Side-chain swaps in an antibody Fv against prephenate dehydrogenase

The target was a bacterial prephenate dehydrogenase, an enzyme of tyrosine biosynthesis, or possibly one domain of it.

Target sequence: MPHSHLIEQLKENLQLAYRQAIDADAKLDELKKAGHGKFTTIFTQDEGFTSRSNRFGPYVQELADEMTKLPRQGDGLAPALESFVRKLGVLLQTLQAFKSQAK

Starting Fv: VH: EVQLVQSGAEVKKPGESLKISCKGSGYTTFRVYVGWVRQMPGKGLEWMGIIHLEFGDTRYSPSFQGQVTISADKSITTAYLQWSSLKASDTAMYYCARYKKLLVAYFDHWGQGTLVTVSS VL: DIVMTQTPLSSPVTLGQPASISCRSSQSLLNEVGNNLLYWLQQRPGQPPRLLIYEADSRFSGVPDRFSGSGAGTDFTLKISRVEAEDVGVYYCMQTVQDPWTFGGGTKVEIK

Backbone model:
């Protein structure tokens, strides 16, 4: 399979995003309990996401669903990977920025 | 500290080209947009458009689509606004502003403005 | 386009007295998670705009508590509880729920 090593790397990064999203959403719950909880949608269409949530979990799930739908080969694979990599990168960087600010 | 520093005032004639800049410091391009806002003399604020500093994606107000070009150089955290052919009606103050999206989204820092005067 | 209508156009106020500015939108400013994407900006004479209030009622960092925002949907208010000399300027509401992003026409606050 072309790109099989890249796809495995992306799966590992998606698993990292899942674990970080659990922690981030738990921290968001703590902030809401402390009276700091008027958060907007985290990502929007201009960042490639179709989910609209003020939690991280739904965005990880969106990417997980897209991972299962990636073409195995052919002309559709490269554009789909490019879109997926961009979205996953934005998600991971946002999770890391939130973790740094929330400490 | 976060700063946006715009290029200096310009005096131009109709038909001339112009490119003004908005240089950011104290932040990275991550999830940062730069918006451009026009204020004609004695008038209110008008949104011209916005650019994603990391990916370069732009959106324009329909009133400005095809009239200006918004661009960026992410390596120096700089956004640009440019005209290929200025008109007298382009005389205005032009502001850039940083639009940051993390948990909330808003314009949190504004440049000092660039006065553009176009007269024959 | 969402039309933003501000009233009054001018608000001369005695120092230390309250001021109240209205902003009405032609469409709801609620987003998908129930936040009003309505913002209040202050432009002091000769200065760029600066953010006062985001999401209708949240004060931006460093903004004095004499500034408060309220409202939802299409009807919003900015209040200054006790106007100070430094509050002179033009106040704008702005929406970001829909492109193009649009501003109200501005309300000039001045000391009489």
């Amino acid at each position: 399979m072309p790109h099989s090593h890249l796809i495995e790397q992306l799966k590992e990064n998606l698993q990292l995003a899942y674990r970080q999203a659990i922690d981030a959403d738990a921290k968001l719950d703590e902030l809401k309990k402390a009276g700091h909880g008027k958060f907007t949608t985290i990502f929007t269409q201009d960042e490639g996401f179709t989910s609209r949530s003020n939690r991280f979990g739904p965005y990880v799930q969106e990417l997980a669903d897209e991972m299962t739908k990636l073409p195995r080969q052919g002309d559709g694979l490269a554009p789909a990977l490019e879109s997926f990599v961009r979205k996953l990168g934005v998600l991971l960087q946002t999770l890391q920025a939130f973790k740094s600010q929330a400490k | 500290e976060v700063q946006l520093v715009q290029s200096g005032a310009e005096v131009k004639k109709p038909g001339e080209s112009l490119k003004i800049s908005c240089k950011g410091s104290g932040y990275t391009t991550f999830r940062v947009y730069v918006g451009w806002v026009r204020q004609m003399p004695g008038k209110g604020l008008e949104w011209m458009g916005i650019i994603h500093l990391e990916f370069g994606d732009t959106r324009y107000s329909p009133s400005f689509q095809g009239q200006v070009t918004i661009s960026a150089d992410k390596s120096i955290t700089t956004a640009y606004l440019q005209w290929s052919s200025l008109k007298a009606s382009d005389t205005a103050m032009y502001y850039c502003a940083r639009y940051k999206k993390l948990l909330v989204a808003y314009f949190d820092h504004w440049g000092q403005g660039t006065l553009v005067t176009v007269s024959s | 386009d969402i039309v933003m209508t501000q009233t009054p156009l001018s608000s001369p106020v005695t120092l230390g007295q309250p001021a109240s500015i209205s902003c009405r939108s032609s469409q709801s400013l609620l987003n998908e998670v129930g936040n009003n994407l309505l913002y209040w900006l202050q432009q002091r004479p000769g200065q760029p705009p600066r953010l006062l209030i985001y999401e209708a009622d949240s004060r931006f960092s460093g903004v004095p508590d004499r500034f408060s925002g309220s409202g939802a949907g299409t009807d919003f208010t900015l209040k200054i509880s006790r106007v100070e000399a430094e509050d002179v300027g033009v106040y704008y509401c702005m929406q970001t729920v829909q492109d193009p992003w649009t501003f109200g026409g501005g309300t000039k606050v001045e000391i009489k």

The site combined loop residues, mainly Lys38 to Thr44 and Arg52 to Asn54, with helical surfaces carrying the acidic pair Asp46 and Glu47, along with Arg86, Val90 and Phe98. Binder residues are marked VH or VL, unmarked ones belong to the target, and numbering is sequential along each chain. Every binding verdict came from computation on predicted structures, with nothing measured. Each mutant was built on, and compared with, the best design so far, called the incumbent.

Tyrosine in place of VL Val33 was computed to be negative for binding. The valine had nestled against Thr40, Thr41 and Ser53. The mutant could not be placed reliably, so crowding by the larger ring was only a plausible explanation.

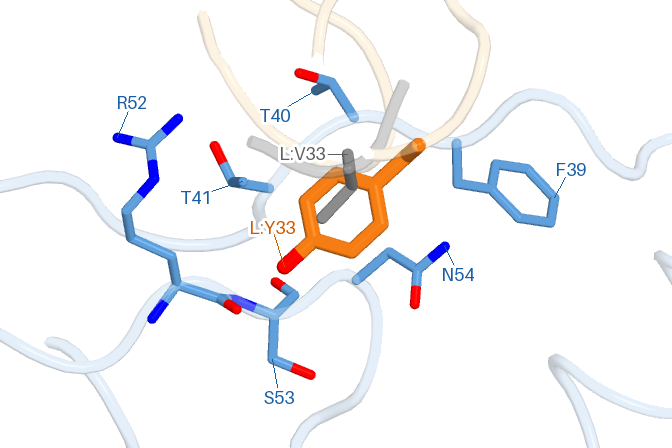
Tyrosine in place of VL Val33 near Thr40, Thr41 and Ser53, with the old side chain gray, the new one orange and target residues blue. The close-ups each come from a single predicted structure, whose polar contacts are dashed; the text follows the consensus of the predictions, so the two can differ.

Phenylalanine in place of VH Leu102, with valine in place of VH Leu103, lowered predicted affinity. VH Leu102 had only grazed the target, while VH Leu103 lay against Leu28, Phe39 and Phe98 and shared a backbone hydrogen bond with Thr40. No dependable complex emerged, and this mutant alone could not separate the swaps.

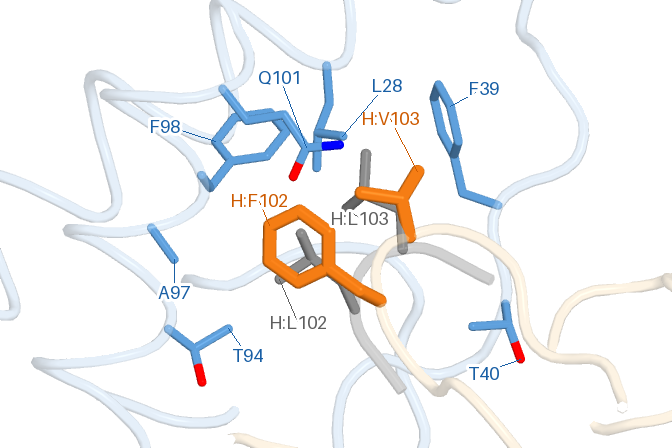
Phenylalanine and valine in place of VH Leu102 and VH Leu103, near Leu28, Phe39 and Phe98.

By the model's reckoning, lysine in place of VH Phe55 made a weaker binder than the incumbent. The ring had rested on Arg86 and Val90. The new geometry was uncertain, but lysine probably sacrificed that packing while bringing positive charge toward an arginine.

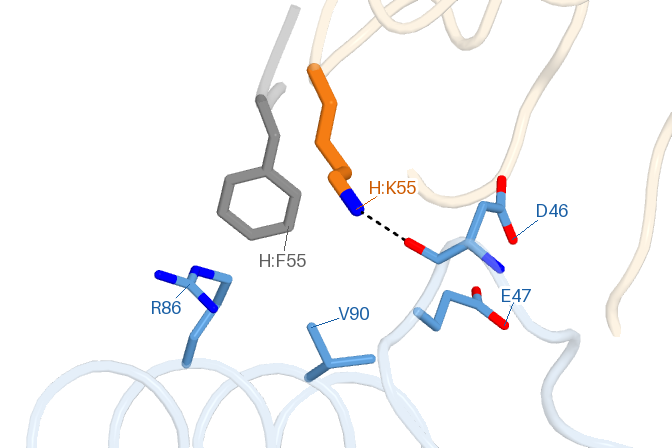
Lysine in place of VH Phe55, with Asp46, Glu47, Arg86 and Val90.

For glutamate in place of VH Phe55, the prediction was that binding went down. An acid might have paired with Arg86, yet no convincing arrangement appeared. Since both charges lost, the ring's broad nonpolar face seemed to be what mattered.

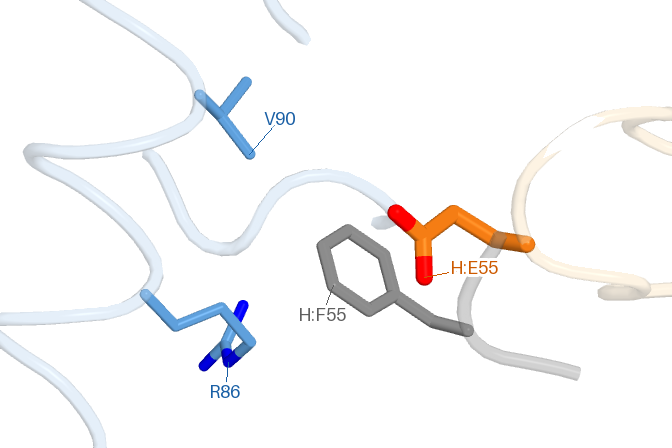
Glutamate in place of VH Phe55, beside Arg86 and Val90.

Aspartate in place of VL Asn31 came out positive for computed binding and gave a new incumbent. The asparagine had hydrogen-bonded to Thr40, whereas aspartate only brushed Thr40 and Thr41. Elsewhere, VH Arg59 settled against Asp46, and VH Lys101 traded its Thr44 hydrogen bond and salt bridges to Asp46 and Glu47 for a bond to the Thr41 backbone. These mixed changes did not clearly explain the gain.

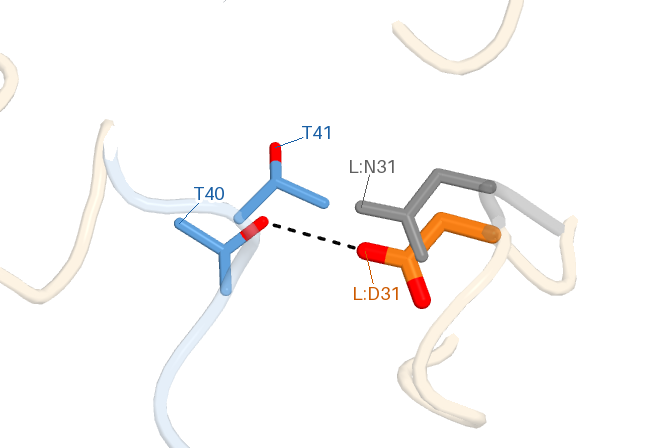
Aspartate in place of VL Asn31, beside Thr40 and Thr41.

Valine in place of VH Leu103, now alone, left predicted affinity similar and was not kept. Valine preserved the packing with Phe39 and Phe98 and the backbone bond to Thr40, and also met Phe56. That tolerance cast suspicion on VH Phe102 in the earlier pair, although the background had since changed.

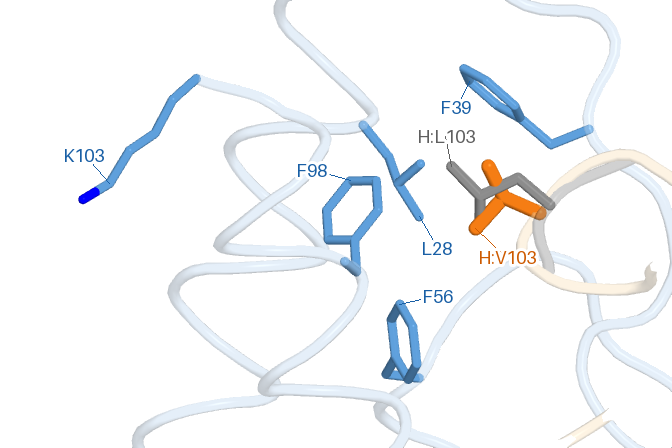
Valine in place of VH Leu103, among Leu28, Phe39, Phe56 and Phe98.

Arginine in place of VL Ser58 was modelled as a weaker binder. The serine had sat just within reach of Lys38, so repulsion between positive charges was a reasonable guess, though there was no trustworthy structure to check it against.

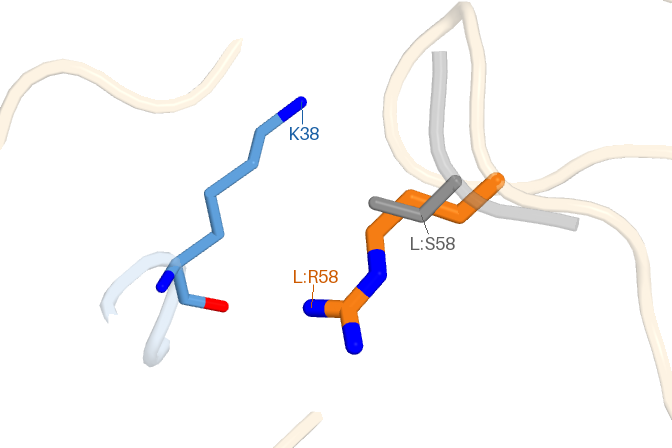
Arginine in place of VL Ser58, near Lys38.

With aspartate in place of VH Lys101, predicted binding went sharply down. The lysine had bonded to the Thr41 backbone and lain along Ile42 and Thr44. The mutant's placement was unresolved, but a short acid would probably miss those contacts and be unwelcome near Asp46 and Glu47.

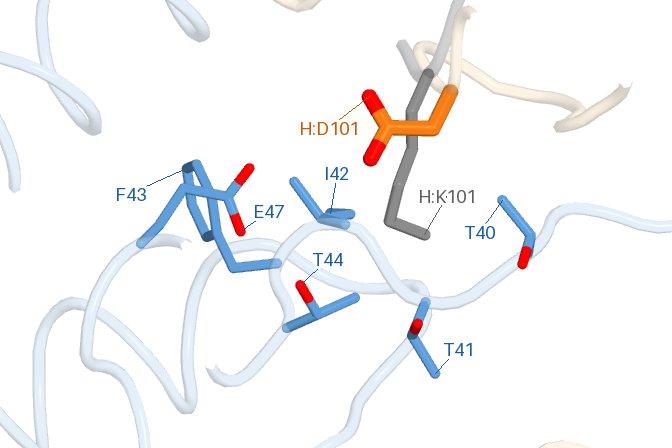
Aspartate in place of VH Lys101, with Thr41, Ile42, Thr44 and Glu47.

Glutamine in place of VH Glu54, plus glycine in place of VL Ser58, was computed as positive for binding, and both were carried forward. Glutamine lightly touched Gln93, where glutamate had held no lasting contact, and glycine gave up serine's faint contact with Lys38. VH His52 gained a hydrogen bond to Glu47, while VL Glu55 lost its backbone bond to Lys38. Removing negative charge near the acidic pair may have helped, but neither swap was tested alone.

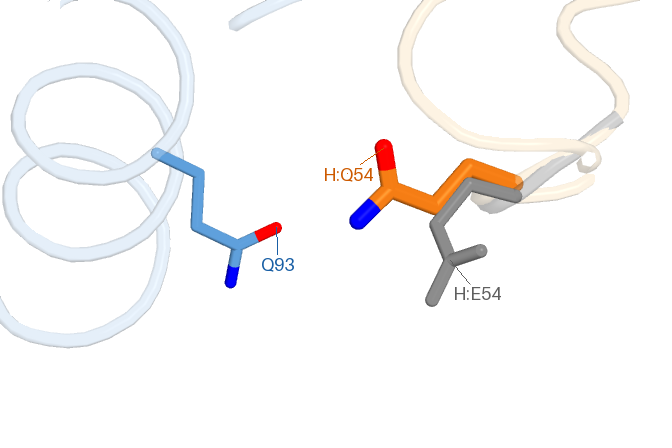
Glutamine in place of VH Glu54, near Gln93.

Histidine in place of VH Tyr33 and aspartate in place of VH Phe55 gave lower predicted affinity. Tyrosine had bonded to Thr44 and leaned on Asp46, and phenylalanine had covered Arg86 and Val90. Neither replacement held onto the target. VH Asp57 also lost its salt bridge to Arg86 and ended up near the like-charged Asp46.

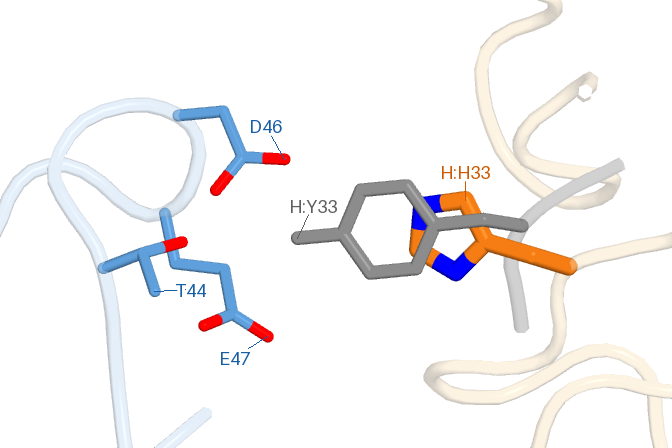
Histidine in place of VH Tyr33, with Thr44, Asp46 and Glu47.

Asparagine back in place of VL Asp31, with lysine in place of VL Val97, made a weaker binder by the model's estimate. In this comparison both residues at VL 31 bonded to Thr40, and neither at VL 97 engaged the target. VH Lys101 recovered its salt bridges, but VH Tyr33 lost its bond to Thr44 and VH His52 its bond to Glu47. The result fitted the earlier preference for aspartate, though the new lysine may have contributed.

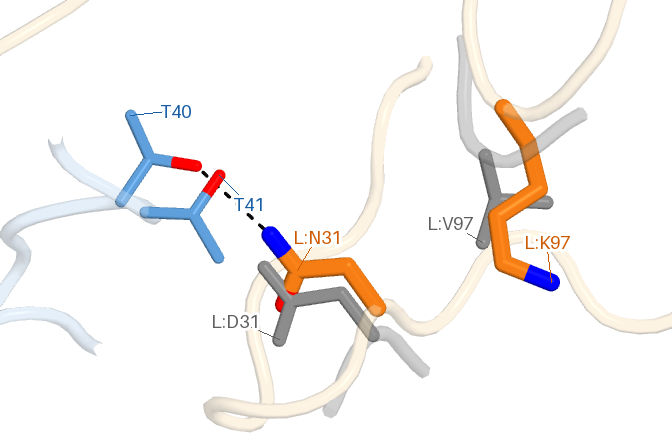
Asparagine in place of VL Asp31 and lysine in place of VL Val97, with Thr40 and Thr41.

The call for threonine in place of VH Asp57 was that predicted binding went up, making it the incumbent. A salt bridge to Arg86 gave way to packing against Asp46 and a hydrogen bond to its backbone, and VH Phe55 gained contact with Glu47. A small neutral side chain apparently suited this acidic neighborhood well enough to outweigh the lost ion pair.

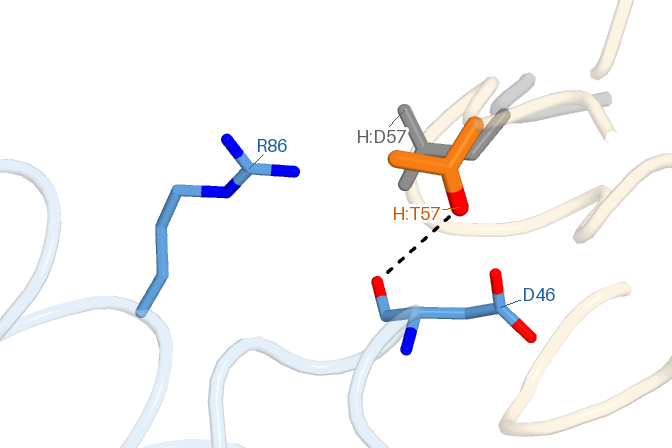
Threonine in place of VH Asp57, with Asp46 and Arg86.

Lysine in place of VH His52, with asparagine in place of VH Gln54, was strongly negative for computed binding. Lysine replaced histidine's hydrogen bond and packing at Glu47 with salt bridges to both acids, while asparagine lost glutamine's slight reach to Val90 and Gln93. VH Thr57 lost its backbone partner, VH Phe55 left Glu47, and VH Arg31 left Val90. The new charge pairs seemingly could not repay the disturbed fit.

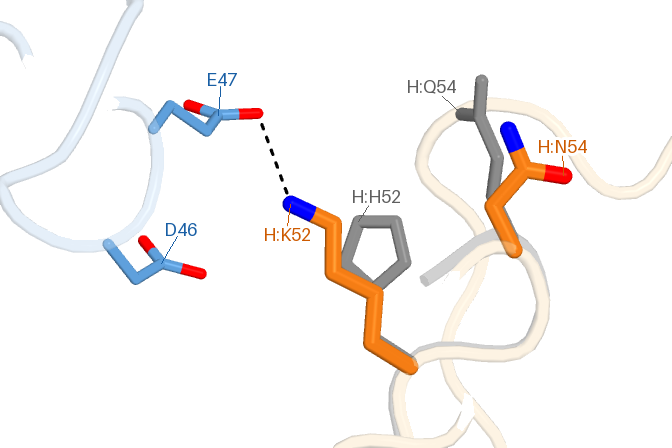
Lysine in place of VH His52 and asparagine in place of VH Gln54, near Asp46 and Glu47, with the old binder laid onto the new pose.

Tyrosine in place of VH Arg59 and serine in place of VL Asn35 gave much lower predicted affinity. Tyrosine still touched Asp46 but could not form arginine's salt bridge, and VH Thr57 let go of Asp46. Serine kept the bond to the Phe39 backbone, resting on Thr40 instead of Lys38. The losses clustered around the acidic pair, though neither swap was isolated.

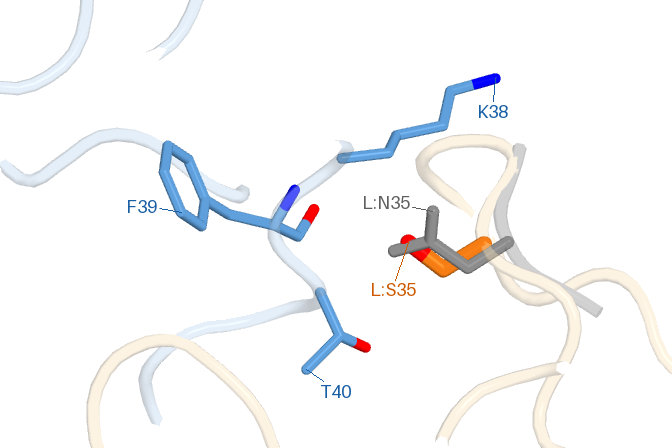
Serine in place of VL Asn35, with Lys38, Phe39 and Thr40.

Arginine in place of VH His52, plus tryptophan in place of VH Phe55, was modelled as a weaker binder than the incumbent. Arginine bridged to both acids, and tryptophan kept the old ring's packing partners and added Asp46. However, the VH 55 backbone bond to Arg86 disappeared, as did the hold of VH Thr57 on Asp46. The bulkier pair may have displaced that neighbor.

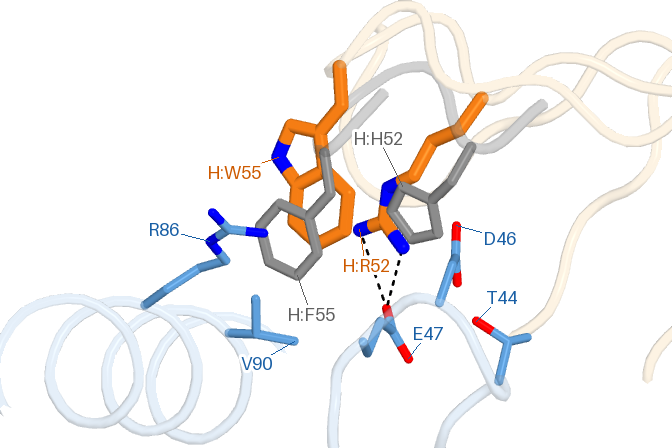
Arginine in place of VH His52 and tryptophan in place of VH Phe55, with Asp46, Glu47, Arg86 and Val90.

For lysine in place of VH Arg59 with arginine in place of VL Asp31, predicted binding fell steeply. Lysine kept the charge but lost both the packing and the salt bridge at Asp46, perhaps for want of arginine's reach and flat guanidinium group. VL Arg31 lacked even aspartate's light touch on Thr40. VH Thr57 and VL Asn35 also lost their bonds to the target backbone, so either swap could have been responsible.

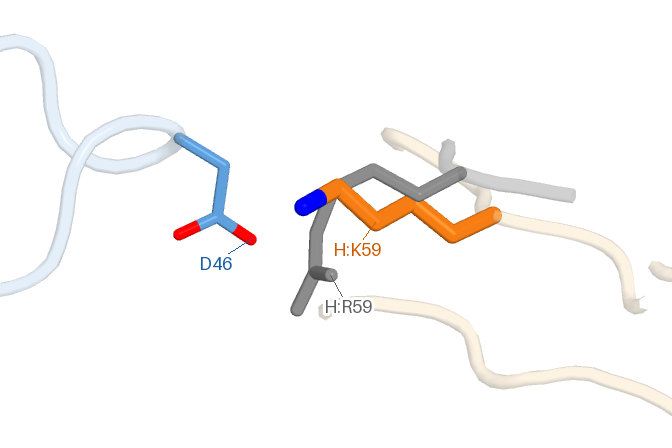
Lysine in place of VH Arg59, near Asp46.

Aspartate in place of VH Phe55 and tryptophan in place of VL Glu32 were together computed as strongly negative for binding. They removed both the ring lying across Glu47, Arg86 and Val90 and the acid paired with Arg52. No reliable structure resulted, but losing two separate anchors was a likely cause.

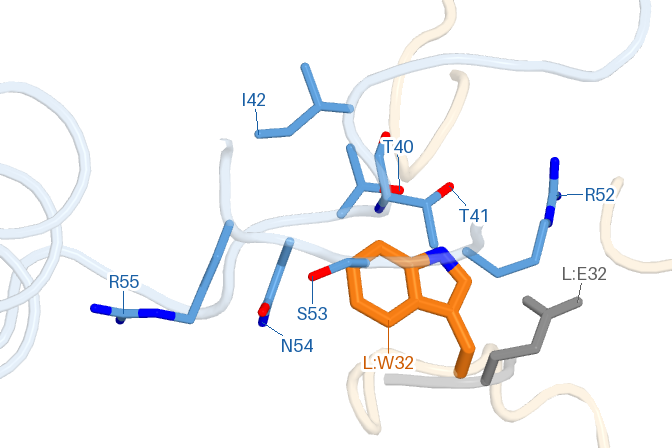
Tryptophan in place of VL Glu32, near Arg52, Ser53 and Asn54, with the mutant laid onto the earlier design's pose.

Tyrosine in place of VH Gln54 lowered predicted affinity. Glutamine had only skimmed Val90 and Gln93, and tyrosine found no steady partner. So small a change in contacts did little to explain the loss.

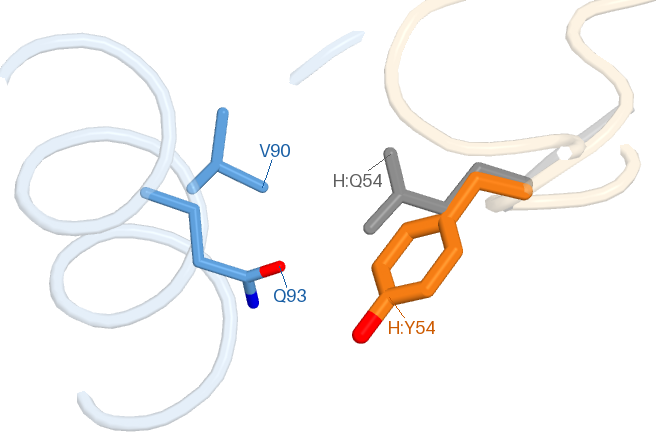
Tyrosine in place of VH Gln54, near Val90 and Gln93.

The best design overall carried VH Gln54, VH Thr57, VL Asp31 and VL Gly58. It was predicted to bind far better than the start, with moderate confidence in its modelled interface.

Its sequence: VH: EVQLVQSGAEVKKPGESLKISCKGSGYTTFRVYVGWVRQMPGKGLEWMGIIHLQFGTTRYSPSFQGQVTISADKSITTAYLQWSSLKASDTAMYYCARYKKLLVAYFDHWGQGTLVTVSS VL: DIVMTQTPLSSPVTLGQPASISCRSSQSLLDEVGNNLLYWLQQRPGQPPRLLIYEADGRFSGVPDRFSGSGAGTDFTLKISRVEAEDVGVYYCMQTVQDPWTFGGGTKVEIK

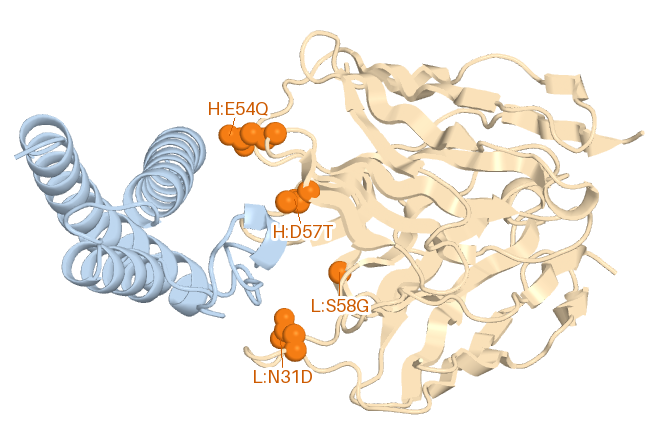
The whole final complex, with the target pale blue, the binder pale orange and side chains that differ from the start as orange spheres.

Overall, the predictions favored a closely fitted polar rim around Asp46 and Glu47: arginines at VH 31 and VH 59 for salt bridges, with VH Tyr33, VH His52 and VH Thr57 for hydrogen bonds. Nonpolar contact came from phenylalanine at VH 55 over Arg86 and Val90, leucine or valine at VH 103 against Phe39 and Phe98, and VH Phe30, never varied, on Gln93 and Thr94. Along the target's loops, the favored design used lysine at VH 101, a compact valine at VL 33, VL Asn35 on the Phe39 backbone, and acids at VL 32 and VL 57 facing Arg52 and Lys38. At the edges, it had aspartate at VL 31, and glutamine at VH 54 together with glycine at VL 58.

The predictions disfavored charge at VH 55, acids at VH 57 or VH 101, tyrosine at VL 33 or VH 54, and arginine at VL 58. Mutants with a long basic residue at VH 52, always alongside another swap, also fared worse, suggesting that extra salt bridges counted for less here than preserving the surrounding fit.